Student: The target is SarZ, a helix-turn-helix transcriptional regulator from Bacillota, and the site is a mostly helical surface with a short loop. The target sequence is: MEKHSIGRYIASIYRYQSILINKQFEQYGIGCGQHTILINIALNPGINQKDLSERVKIDRANTHRAIKKLEALGYIHTDRDEDDKQIIRSCLTEKGEKLMPSIKSGLHDITEIMIKNFEDPEREEITNLLQKIEENVQKYVKSLRDDS

The binder is a nanobody that starts as: QVQLVESGGGLVQAGGSLRLSCAASGRTSSIDAMGWFRQAPGKEREIVGAIELAFLIEYYADSVRGRVTISRDYAQNTVYLQMNSLKPEDTAVYYCAAVEYNPGFRIYKEEEYDYWGQGTQVTVSS

Here is the predicted structure of the unmutated complex.
């Protein structure tokens, strides 16, 4: 007898986490997905859209839309690359820089909701197991692309 | 409260590879990010790469992008810097560093780093 599926828990947790992220950051005009784009720009000043899309695992069209929204909100600015004008690079504005502590604190609070009663060994164990699941799935997905 | 010990440095021929290790001990659960810096003779210390540990997001300096990879071993509290296609200009003392509090995700900035290792020499011969 199949006791339960981890896929159901992963999907449910993702949906609830997305709700929490949207609520947490609505005052800044951003939601789930845009926060990830913003964080990756903060960590990689001058990142081009192709590299950003690959890092966040979001297709280029949706990545471009998120960049345009973040730029319109004043959190990032974009410039064309000096050597290749087809390449667009993103950096935080001063407004974006001032937002980052709030993004990090909000994500920390959401994590604490999810693992509130975990002891330190449990926190490490769940992290290791989730990373292993992620590695298995990423490797398999990559093999599908390479085989075609 | 946090001690960092680098290892894995040495002499390598141009085009070769080397893996540096940074073992962290002490109060390591409070570390938000770890980075690798290097200082060549007569030059300013510069970032090589860094990793933000809560979200595992990596940064690499343009001079090494595509040639280095940062990885972490949770079981050993160790961060690695894998360097490939090494060039004579990669010759430097390599330092591991750690940030206890990084509210702005600015892991590329040297001034954010609270703890530093003693460094390990990497020499790339032509």
């Amino acid at each position: 007898m199949e006791k339960h599926s981890i896929g159901r828990y992963i999907a449910s947790i993702y949906r609830y986490q997305s709700i929490l992220i949207n609520k947490q950051f609505e005052q800044y005009g951003i939601g789930c997905g845009q926060h990830t784009i913003l964080i990756n720009i903060a960590l990689n000043p001058g990142i081009n859209q192709k590299d950003l899309s690959e890092r966040v695992k979001i297709d280029r069209a949706n990545t471009h839309r998120a960049i345009k929204k973040l730029e319109a909100l004043g959190y990032i600015h974009t410039d064309r690359d000096e050597d290749d004008k087809q390449i667009i690079r993103s950096c935080l504005t001063e407004k974006g820089e001032k937002l980052m502590p709030s993004i990090k604190s909000g994500l920390h609070d959401i994590t604490e909701i999810m693992i509130k009663n975990f002891e330190d060994p449990e926190r490490e164990e769940i992290t290791n197991l989730l990373q292993k699941i992620e590695e298995n799935v990423q490797k398999y997905v990559k093999s599908l692309r390479d085989d075609s | 409260q946090v001690q960092l010990v680098e290892s894995g440095g040495g002499l390598v021929q141009a085009g070769g590879s080397l893996r540096l290790s940074c073992a962290a001990s002490g109060r390591t659960s409070s570390i938000d990010a770890m980075g690798w810096f290097r200082q060549a003779p007569g030059k300013e210390r510069e970032i090589v790469g860094a990793i933000e540990l809560a979200f595992l997001i990596e940064y690499y300096a343009d001079s090494v992008r595509g040639r280095v990879t940062i990885s972490r071993d949770y079981a050993q509290n160790t961060v690695y810097l894998q360097m490939n296609s090494l060039k004579p200009e990669d010759t430097a003392v390599y330092y591991c560093a750690a940030v206890e509090y990084n509210p702005g995700f600015r892991i590329y900035k040297e001034e954010e780093y609270d703890y530093w290792g003693q460094g390990t020499q990497v020499t790339v011969s032509s």

How do they meet?

Tutor: The structures and outcomes here are all computed predictions, with no binding measurements behind them. In the binder's CDR3, F105 rests against target I39, L43, M100 and K104. In CDR2, F55 meets target L107, while binder D32 and E52 form salt bridges with target K104. Numbering is sequential along each chain, not by an antibody scheme.

Student: What does F55Y/F105W do?

Tutor: It ranks far higher than the start and becomes the reference, the design that further mutations build on. Binder Y55 still meets target L107. W105 keeps the phenylalanine's contacts, reaches target L107 too, and hydrogen-bonds to the backbone of target M100. Its larger ring and NH donor plausibly help, though the two mutations cannot be credited separately. Binder E52 loses its salt bridge.

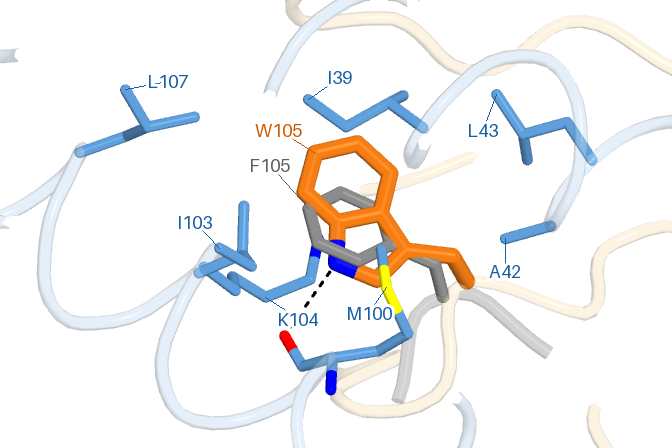
F105W, with the old side chain gray and the new one orange, among target residues in blue, including I39, L43, M100 and L107. The close-ups each come from a single predicted structure, whose polar contacts are dashed; only those that persist from model to model count as bonds in the text.

Student: And E52D/Y55P?

Tutor: That variant ranks lower than the reference. Binder D52 gains a salt bridge with target K104, but P55 only grazes target L107. The pose shifts, and binder E58 loses its backbone hydrogen bonds to target N44 and R55. Proline may distort CDR2.

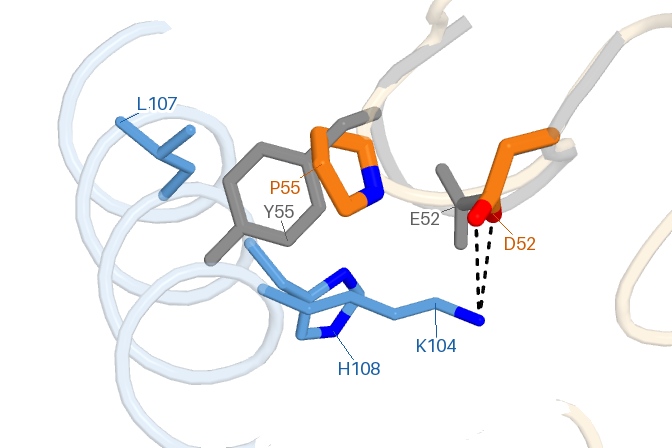
E52D/Y55P near target K104, L107 and H108, with the old binder laid onto the new pose.

Student: How does E52L/L56D fare?

Tutor: It ranks lower. Binder L52 leans on target L43 as the glutamate does. Position 56, only brushing target E134 as leucine, now puts a negative charge near it, so repulsion is a possible cause.

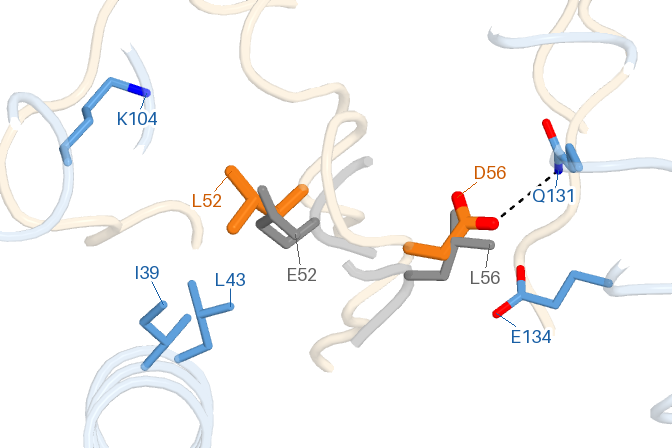
E52L/L56D with target L43, K104, Q131 and E134.

Student: What about W105E/Y108L?

Tutor: This one ranks far lower, and the binder cannot be placed reliably. In the reference, W105 sits in a largely hydrophobic patch, and binder Y108 covers target L43 and P45. A carboxylate probably suits that patch poorly, although both rings are lost together.

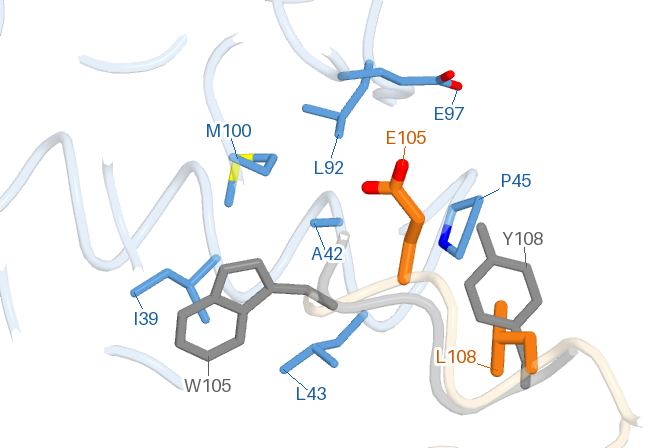
W105E/Y108L laid onto the earlier design's pose, near target I39, L43, P45 and M100.

Student: What happens with P103K/W105F?

Tutor: The pair ranks far lower. Binder position 105 gives up target L107 and the hydrogen bond to M100. Binder K103 merely skims target P101, where proline sits snugly. Either loss could matter.

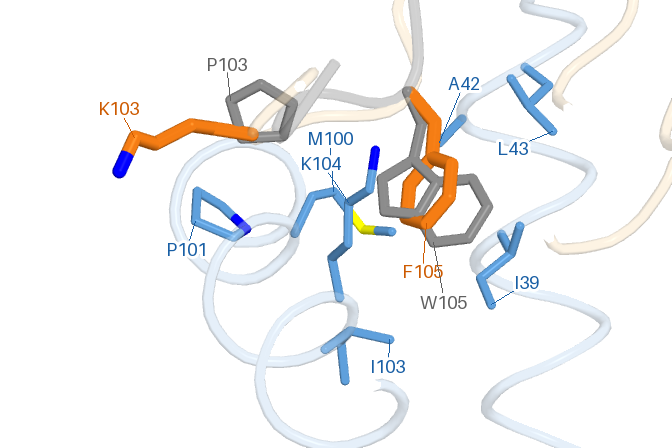
P103K/W105F beside target I39, L43, M100, P101 and K104.

Student: And Y55E/P103I?

Tutor: It ranks far lower, with no dependable pose from which to read new contacts. The mutations remove the binder rings that meet target L107 and P101, which may cost both nonpolar contact and loop rigidity.

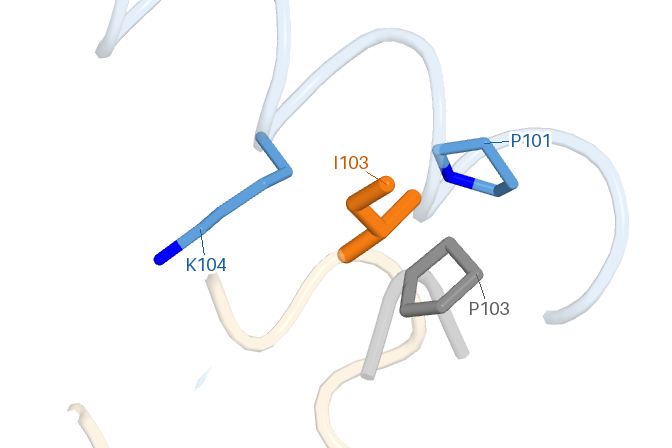
P103I beside target P101 and K104.

Student: Where does D32Q/Y55L land?

Tutor: Lower than the reference. Neutral Q32 on the binder loses the salt bridge to target K104, although binder E52 regains one. L55 touches target K104 and L107, so that position stays engaged. The replacement bridge may not make up for the original, or the tyrosine may be missed.

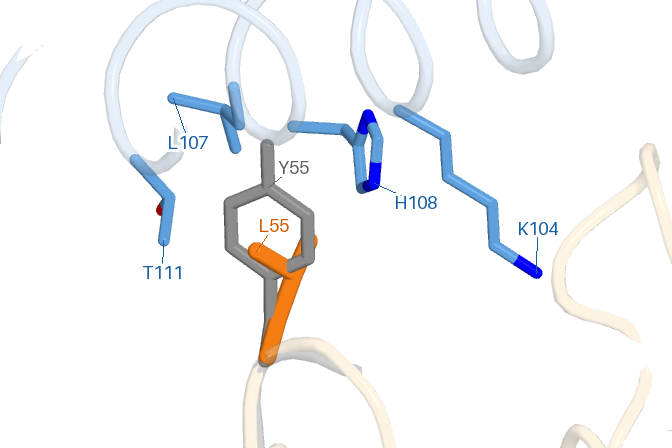
Y55L near target K104, L107 and T111, with the old binder laid onto the new pose.

Student: What does I57F/N102E give?

Tutor: A variant that ranks lower. Binder E102 preserves the backbone hydrogen bond to target K104, while F57 keeps target L43 and trades N40 for I39. Binder Y55 gains hydrogen bonds, but E58 loses its bond to target N44. These mixed changes offer no clear explanation.

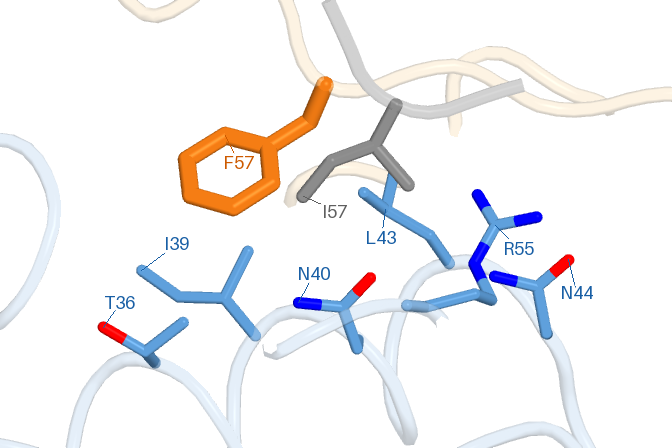
I57F among target I39, N40, L43 and N44.

Student: How about I57L/Y108K?

Tutor: That ranks far lower, and its placement is uncertain. In the reference, both binder residues lie against target L43. Replacing an aromatic ring with a charged chain there seems unfavorable, though leucine's different branching may also contribute.

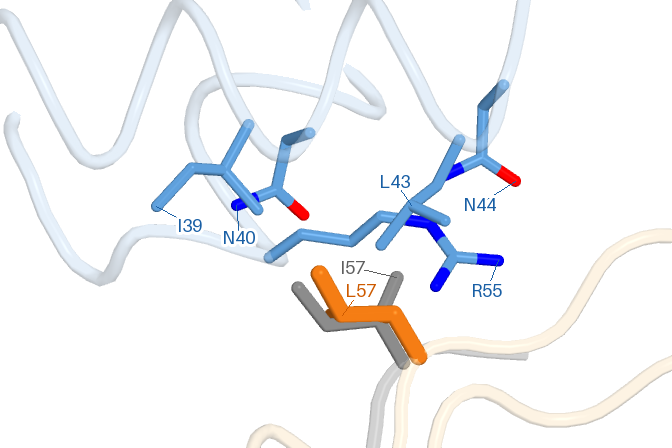
I57L near target N40, L43 and N44.

Student: And Y55D/G104E?

Tutor: This also ranks far lower, without a trustworthy pose. In the reference arrangement, the new acids would lie near target L107, A42 and M100. Those nonpolar side chains presumably offer little compensation for stripping water from a charge.

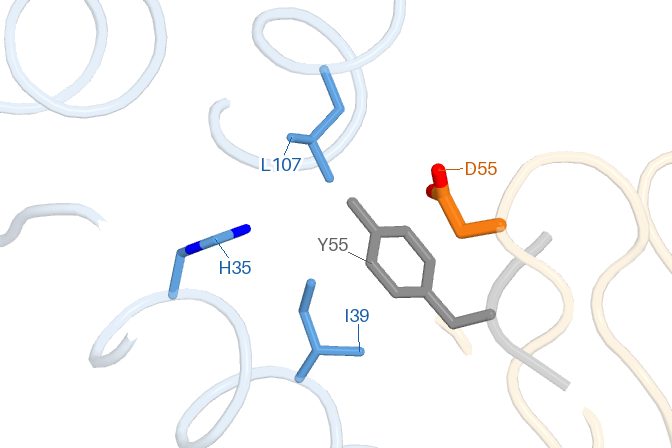
Y55D with target H35, I39 and L107.

Student: What comes of S29R/G104T?

Tutor: It ranks higher and is the new reference. Binder S29 has no consistent partner, whereas R29 brushes target R123. T104 lightly touches target M100, much as glycine does. Such faint contacts do not explain the gain.

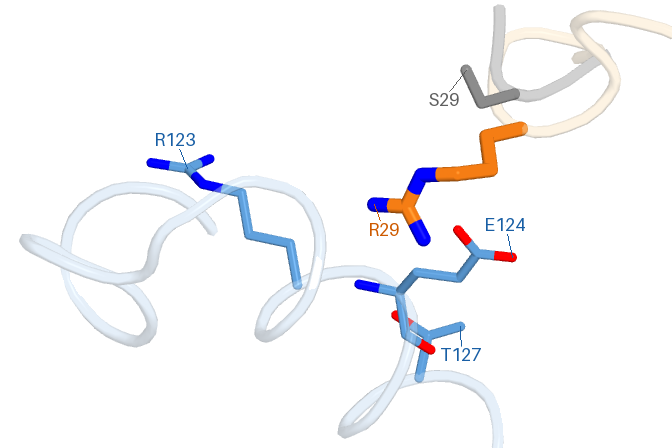
S29R near target R123, E124 and T127.

Student: What about D32E/W105L?

Tutor: Against the new reference, it ranks far lower. Binder E32 retains the salt bridge with target K104. L105 meets target I39, A42 and L43, but loses M100, K104 and L107, along with the hydrogen bond. That suggests hydrophobicity alone is insufficient at 105, though D32E may share the blame.

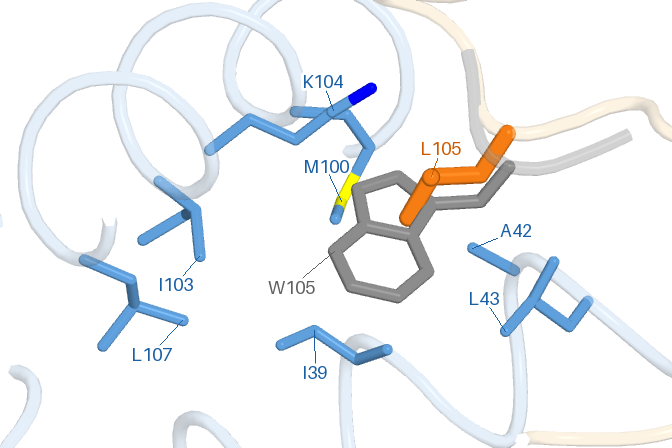
W105L among target I39, A42, L43, M100 and L107.

Student: How does P103L/Y108I do?

Tutor: The variant ranks lower. Binder position 103 switches from target P101 to K104, while I108 keeps target P45 but lets go of L43. Both replacements are nonpolar, so shape may be what counts.

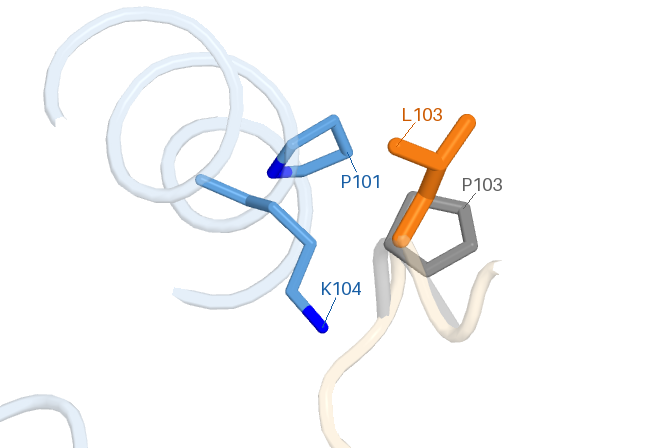
P103L beside target P101 and K104.

Student: And I57V/W105A?

Tutor: Far lower, with no well-defined docking position. Both binder side chains shrink beside target L43. Alanine cannot span the tryptophan's patch or supply its side-chain hydrogen bond, which is probably the larger loss.

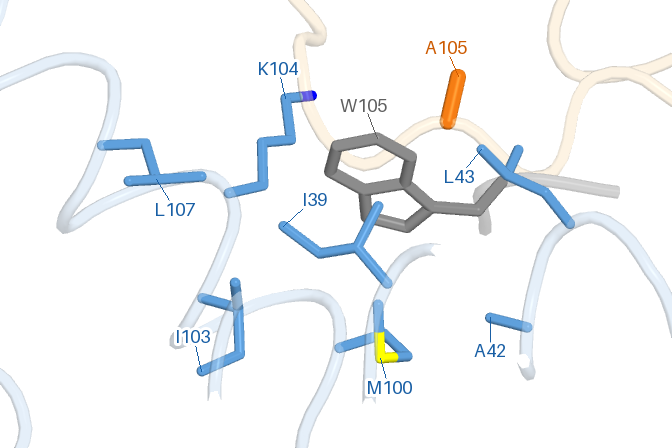
W105A among target I39, L43, M100, K104 and L107.

Student: What does A54G/L56N do?

Tutor: It ranks higher and becomes the reference. Neither binder position contacts the target steadily before or after, and binder I57 loses its contact with target N40. The contacts leave the gain unexplained; a more comfortable CDR2 turn is one guess.

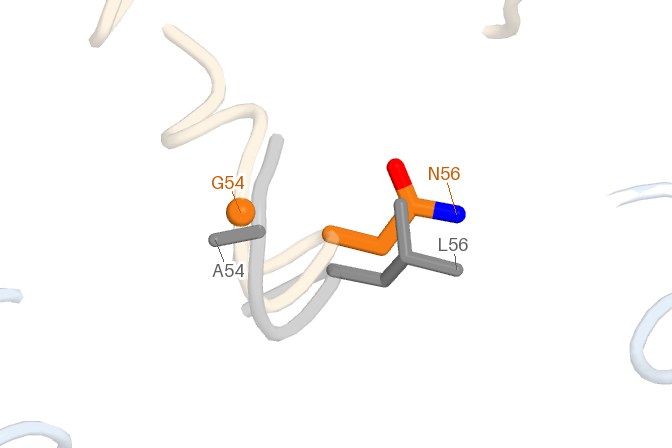
A54G/L56N, with no target residue close enough to be drawn.

Student: Which design is best overall?

Tutor: That one, carrying S29R/A54G/F55Y/L56N/G104T/F105W. It ranks far higher than the start, and its interface is predicted with confidence. Its sequence is: QVQLVESGGGLVQAGGSLRLSCAASGRTRSIDAMGWFRQAPGKEREIVGAIELGYNIEYYADSVRGRVTISRDYAQNTVYLQMNSLKPEDTAVYYCAAVEYNPTWRIYKEEEYDYWGQGTQVTVSS

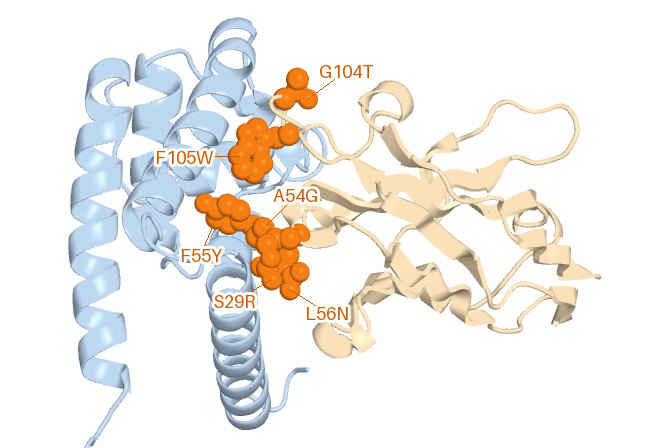
The whole final complex, with the target pale blue, the binder pale orange and side chains that differ from the start as orange spheres.

Student: So what does this target want from a binder?

Tutor: The predictions favor tryptophan at binder position 105, spanning target I39, L43, M100, K104 and L107 and hydrogen-bonding to the M100 backbone. Around it they favor binder Y55 against target I39 and L107, I57 against target L43, P103 against target P101, and Y108 against target P45.

Polar contacts complete the modelled interface. Binder D32 pairs with target K104 and binder R106 with target E97, while binder R29 lies against target E124. Backbone hydrogen bonds link binder E58 to target N44 and R55, and binder N102 to target K104.

Because the mutations come in pairs, each preference is an inference. Still, the predictions favor keeping the binder's rings at 55, 103, 105 and 108, and avoiding charges at those positions, a smaller side chain at 105, or an acid at 56 beside target E134.